The nanobody covered a largely hydrophobic surface of helix and strand on its target, a bacterial heavy metal-binding domain-containing protein. All structures and effects on binding described here came from computation, not experiment.

Target sequence: MTSNSLLDREIIGALGNVTGISATAASTDKGFRKAEQEALADIMRQGIQMGANAIVDLKMTTGSYEQQGSQWMVSKVVYYGTAVKV

Starting nanobody: QVQLVESGGGPVEAGGSLRLSCAASGRTSRIFQLAWFRQAPGKEREFLSVLYWRVDGPSIADSVKGRFTMSRDPAKITVYLQMNGLKPEDTAVYYCAAPRRLLLYLSERPEDYDDWGQGTQVTVSS

Predicted complex (target, then binder):
Amino acid sequence: MTSNSLLDREIIGALGNVTGISATAASTDKGFRKAEQEALADIMRQGIQMGANAIVDLKMTTGSYEQQGSQWMVSKVVYYGTAVKV
Amino acid sequence: QVQLVESGGGPVEAGGSLRLSCAASGRTSRIFQLAWFRQAPGKEREFLSVLYWRVDGPSIADSVKGRFTMSRDPAKITVYLQMNGLKPEDTAVYYCAAPRRLLLYLSERPEDYDDWGQGTQVTVSS
């Protein structure tokens, strides 16, 4: 479990993995904050579309969709986690 | 973990106004929503308002709609609660809170919030 806030509220279904990806490619601190917000909005939209009401084990990374940890200049922000019902 | 610190409380006359602040520090990149609650002596914590950090404007409890407004500083993780037309019934400790999970709904339940400030006392005299 990634947080105590939902221990009082039983997880009733794990719906699957979910990702959110920024439209903005970040090259500055301001661009990174914008990309981060875009990726957050995107993963929330994807989770809602799956019928989830929360996302657990939320993590953030940057780079290519195909390869995590490759040598990229920072370009896009990706959030990922597990969509669940609580 | 994040640390939340409320400020701006104090004594105020009925009909007066106060502006509370909640400043977040620590791992603030994980803050996606912030909420205000209050707790009067002998009562349970009451939801007042909640705002998602980067999407739509705040949701405000019906009991204070029209008198309280919530806003944020876009440059830092700080939210405000503007309280107008204060009544003795508004006397309480006011808390700022954040969940650790990404909730896909605006939660009014204290049980969904993990990080809480120490609170700031508001005392409204008649």

Numbering runs sequentially along each chain, without an antibody scheme. In the starting model, binder L102 and L104 in CDR3 lay against the target helix bearing M44 and formed backbone hydrogen bonds to target strand residues I55 and N53, respectively. Binder F32 (CDR1) and Y52 (CDR2) met the same helix, and binder D112 formed a salt bridge with target R9. Substitutions always refer to the binder, and each variant was made from and compared with the template, the best design up to that point.

R100D/D114Y altered two CDR3 residues: R100 grazed target S3 and S5, and D114 hydrogen-bonded to S5. The variant was predicted to bind better and became the template. Neither new residue held a steady contact, so the contacts did not explain the gain.

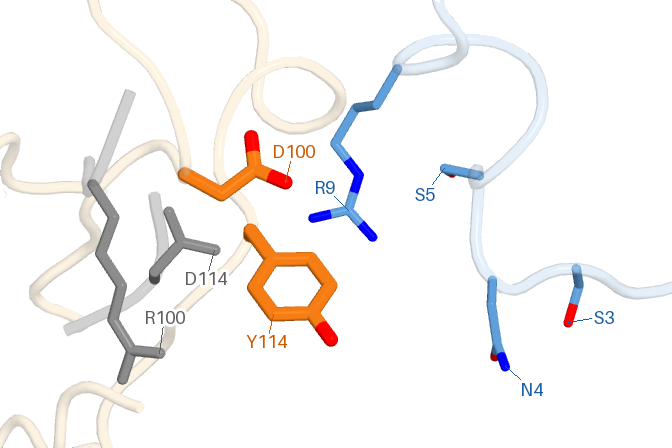
R100D/D114Y near target S3, S5 and R9, with old side chains in gray, new ones in orange and target residues in blue. In every panel, a dashed line is a polar contact in that particular model; the description keeps to bonds found in a majority of the models.

R54L/Y113E replaced a CDR2 arginine that paired with target E36 and a CDR3 tyrosine with no stable contact. Predicted binding was far worse, and no reliable pose emerged. Leucine could not retain the salt bridge, but losing Y113 might equally have unsettled CDR3.

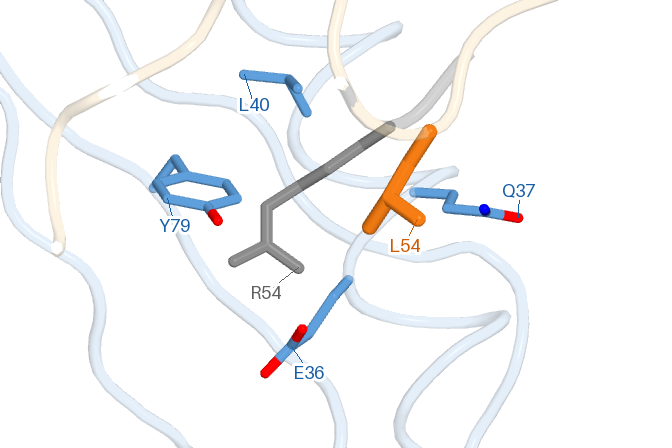
R54L laid onto the template's pose, near target E36, Q37 and L40.

L102N/L104F/Y105N/Y114W changed four CDR3 positions. L102 had packed against target L40, M44, I55 and L58; L104 against M44, G47, I48 and A52 through I55; and Y105 against N53, while Y114 was free. The combination was expected to hurt. The pose shifted, with N102 disengaged and F104 taking over its site and its backbone bond to I55. N105 only brushed N53, and W114 reached target L6 and R9. The loop apparently slid to cover a hydrophobic site that asparagine suited poorly.

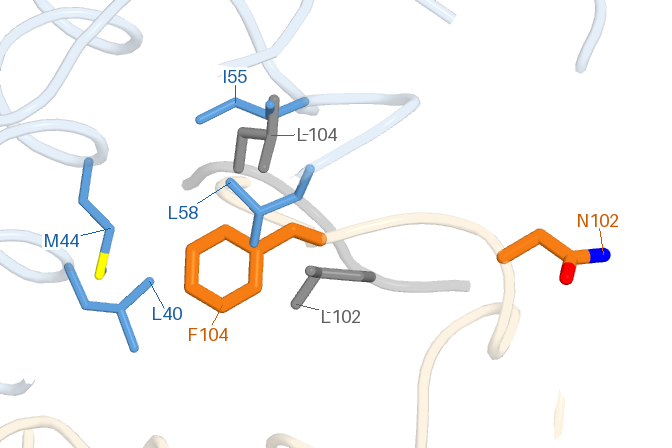
L102N/L104F at target L40, M44, I55 and L58, with the old binder laid onto the new pose.

R54L/L104R replaced the partner of target E36 and the leucine lodged between the target's helix and strand. It was predicted to be highly damaging and yielded no dependable pose. A charge in that nonpolar pocket was probably costly, although R54L had already appeared in a variant that fared as poorly.

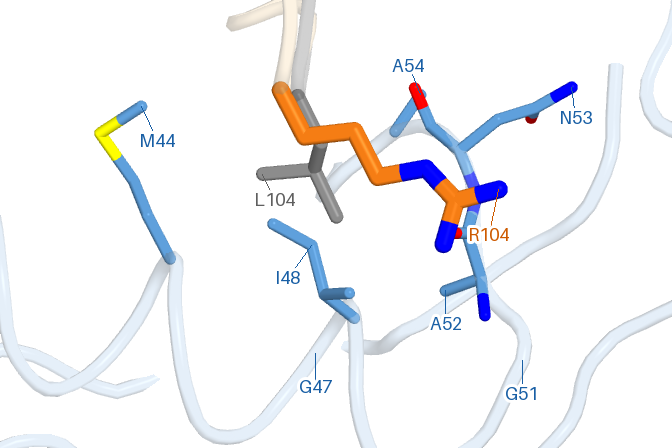
L104R laid onto the template's pose, near target M44, I48 and N53.

E111D/Y114F involved a CDR3 glutamate that skimmed target D8 and R9 and a tyrosine with no lasting contact. The pair was predicted to be tolerated, with essentially no change, and the template was retained. Neither new residue engaged the target, as might be expected of conservative changes at the periphery.

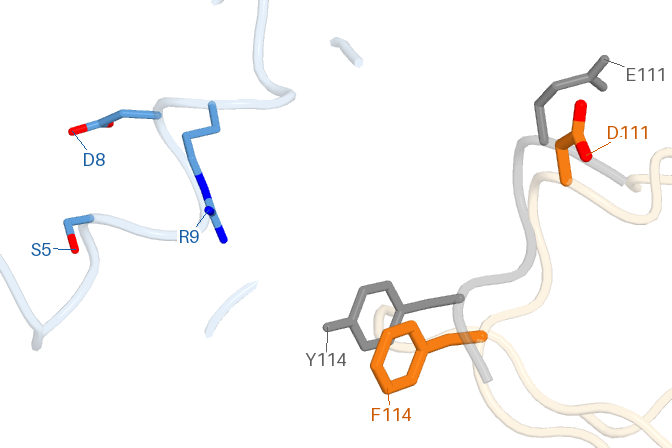
E111D/Y114F near target S5, D8 and R9.

In L103Q/Y105N, the original leucine lightly touched target M44, N53 and A54, and the tyrosine rested on N53. This variant was predicted to bind worse. Q103 kept the same faint contacts, N105 barely reached N53, and binder Y52 lost target M44. The smaller side chain at 105 may have covered the strand less well, though its effect was not isolated.

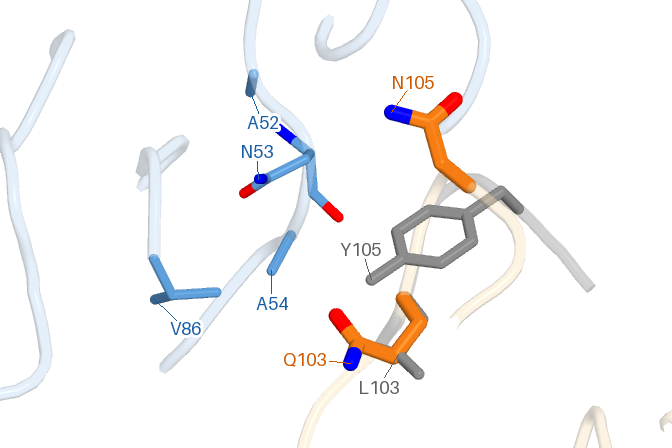
L103Q/Y105N near target N53, A54 and V86.

F32W/L104K enlarged the CDR1 ring lying on target L40 and L58 and placed an amine at the position nestled among M44, G47 and I48. These substitutions were expected to hurt severely, and the model found no convincing pose. Burying lysine was a likely liability, and tryptophan may also have crowded its site.

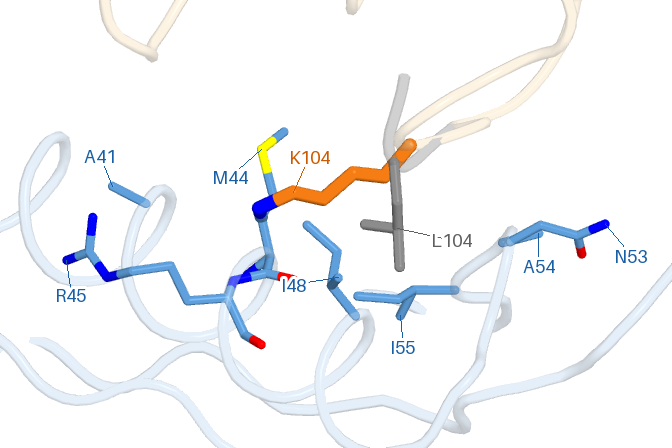
L104K near target M44, I48 and I55.

R54K/P99L/D100R/R101M combined one CDR2 and three CDR3 substitutions. R54 paired with target E36, P99 and D100 lacked steady contacts, and R101 packed on target A54 and V56 while hydrogen-bonding to the R9 backbone. The set was predicted to be advantageous and was carried forward. K54 preserved the salt bridge and added packing on target L40, and neighboring binder V55 gained target A41 and M44. M101 only grazed target L7 and R9, while L99 and R100 stayed unengaged. Closer CDR2 packing on the helix plausibly helped, but no single substitution could be credited.

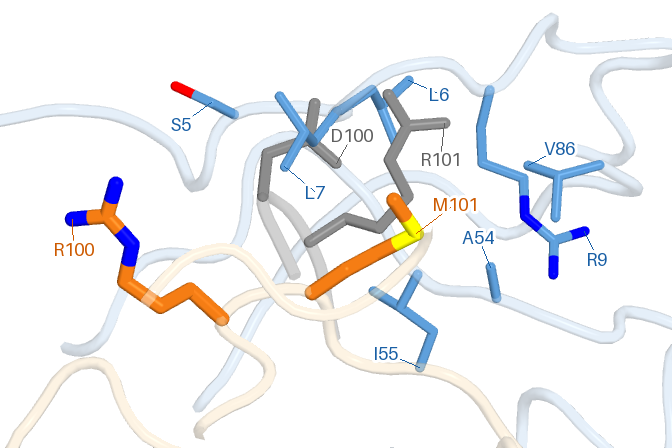
D100R/R101M near target L7, R9, A54 and V86.

R30E/F32I/L104F/Y114S altered two residues without steady contacts, R30 and Y114, along with F32 on target L40 and L58 and L104 in its pocket. The variant was predicted to bind much worse. F104 reproduced the leucine's contacts, but I32 scarcely reached L58 and binder V55 left the helix. New contacts from binder M101 to target V56 and binder E111 to target D8 evidently did not compensate. A smaller residue at 32 or a bulkier one at 104 could have loosened the fit.

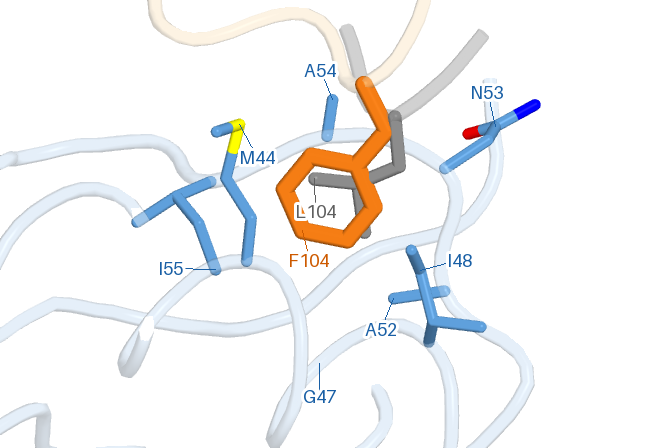
L104F among target M44, G47, I48 and I55.

L104Y/Y105Q replaced the pocket leucine and the tyrosine that then lay on target N53 and hydrogen-bonded to R9. The prediction was for much worse binding, with no trustworthy pose. Tyrosine was perhaps too large and polar for the pocket, while glutamine removed the ring that had covered N53.

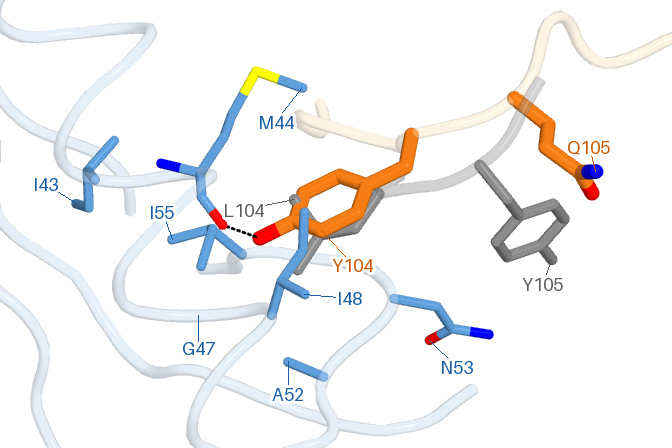
L104Y/Y105Q near target M44, I48 and N53.

P58S/Y114D changed a CDR2 proline and a CDR3 tyrosine, neither in steady contact with the target. It was predicted to bind better and became the new template. The restored D114 packed on target L6, whereas S58 made no lasting contact. The new contact or a more flexible CDR2 may have contributed. The salt bridge from binder K54 to target E36 disappeared, suggesting that it was dispensable.

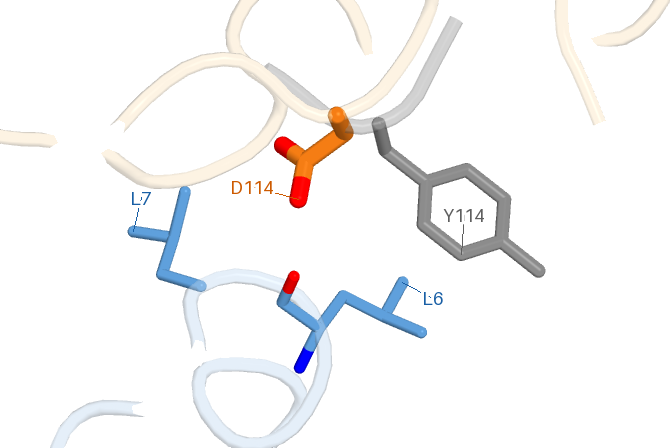
Y114D beside target L6 and L7.

R30N/V55K/M101D/Y105F spanned all three CDRs. R30 was unengaged, V55 lay on target L40, A41 and M44, M101 on V86, and Y105 on N53. The combination was predicted to be very damaging, and no pose could be assigned with confidence. Two charges had replaced side chains on nonpolar surfaces, a likelier cause than the loss of the hydroxyl at 105.

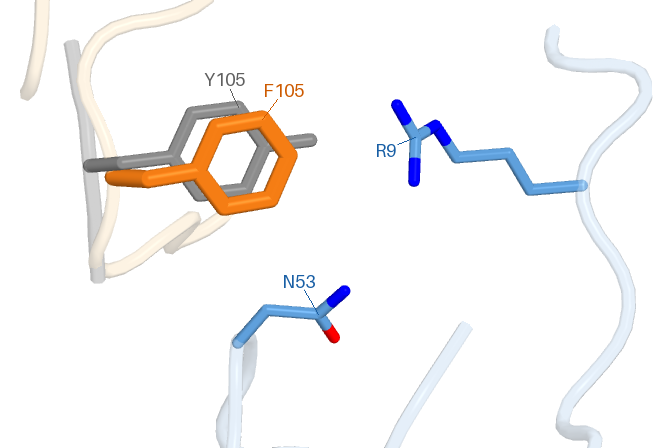
Y105F near target R9 and N53.

R100W/L104W introduced tryptophan in place of an arginine that brushed target L6 and of the leucine seated against target G47 and I48. It was expected to hurt greatly and gave no credible pose. The indole at 104 probably exceeded the available space, though W100 may have contributed.

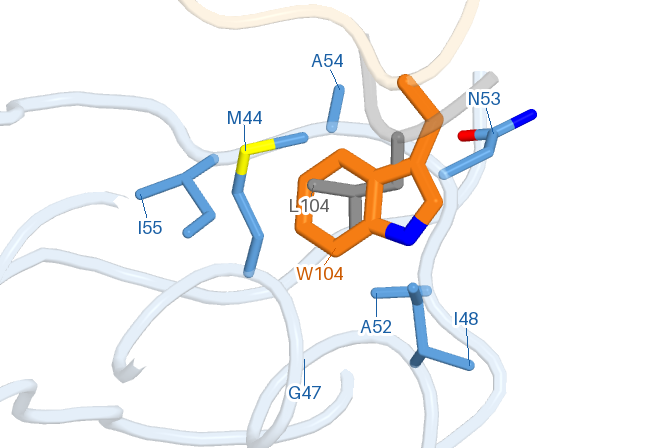
L104W near target M44, G47, I48 and A52.

M101Q/L104I exchanged the methionine on target V86 for a polar residue and the pocket leucine for its isomer. Binding was predicted to be worse. Q101 moved to target L7, while I104 kept all of the leucine's partners and the backbone bond to N53. Either the lost V86 packing or a poorer fit of the β-branched side chain could have been responsible.

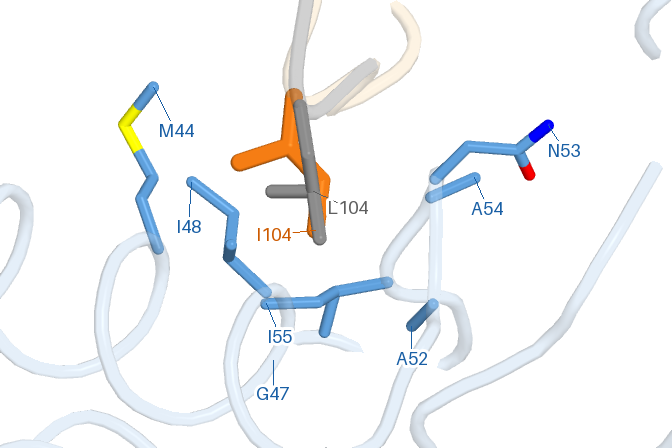
L104I among target M44, I48, N53 and I55.

F32D/L104I paired the same pocket substitution with replacement of the ring on target L58. This variant was predicted to bind far worse, and its pose was unresolved. Because L104I had retained a pose alongside M101Q, the carboxylate facing a hydrophobic patch was the likelier source of the additional loss.

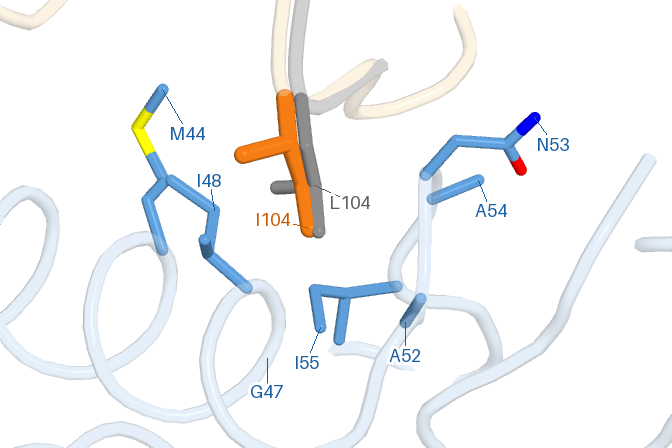
L104I near target G47, A52 and A54.

M101R/Y105L replaced the residues resting on target V86 and N53. The pair was predicted to be strongly damaging. The binder shifted, R101 only skimmed target N4 and S5, and binder F32 lost target L58, although L105 packed on N53 and bonded to its backbone. Earlier templates had accommodated R101, so the cause may have been the missing ring at 105 or the changed context of the arginine.

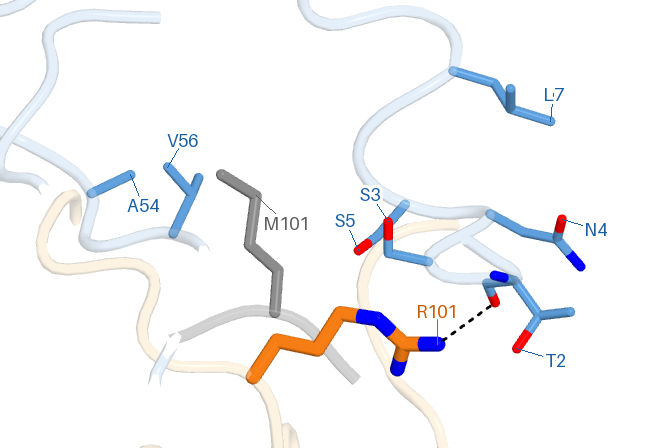
M101R near target N4, S5, L7 and V56.

The best design overall was the template produced by P58S/Y114D. It differed from the start by R54K/P58S/P99L/R101M, positions 100 and 114 having reverted, and was predicted to bind far better, with a confidently modelled interface.

Final nanobody: QVQLVESGGGPVEAGGSLRLSCAASGRTSRIFQLAWFRQAPGKEREFLSVLYWKVDGSSIADSVKGRFTMSRDPAKITVYLQMNGLKPEDTAVYYCAALRMLLLYLSERPEDYDDWGQGTQVTVSS

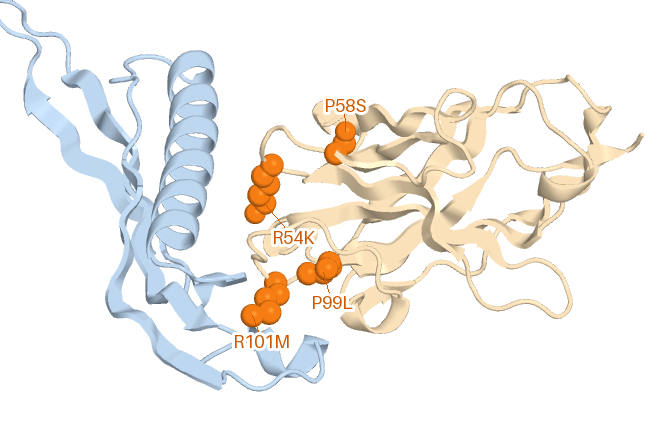
The final complex, with the target in pale blue, the binder in pale orange and side chains that differ from the start as orange spheres.

Overall, the predictions favored two CDR3 leucines on this target: L102 against target L40, M44, I55 and L58, and L104 in the pocket beside target G47 and I48, each hydrogen-bonded through its backbone to the strand. Every variant that replaced L104 was predicted to bind worse, although each also carried other substitutions. The favored support came from binder aromatics (F32 on target L58, Y52 on M44 and Y105 on N53) and from aliphatic packing (V55 and the K54 chain on the helix, and M101 on target V86). Binder D112 retained its salt bridge with target R9, whereas pairing with target E36 appeared optional and position 114 accepted either aspartate or an aromatic residue. The predictions argued against charged or polar groups on the hydrophobic patch, bulky rings at 104, and giving up the aromatic residues at 32 and 105.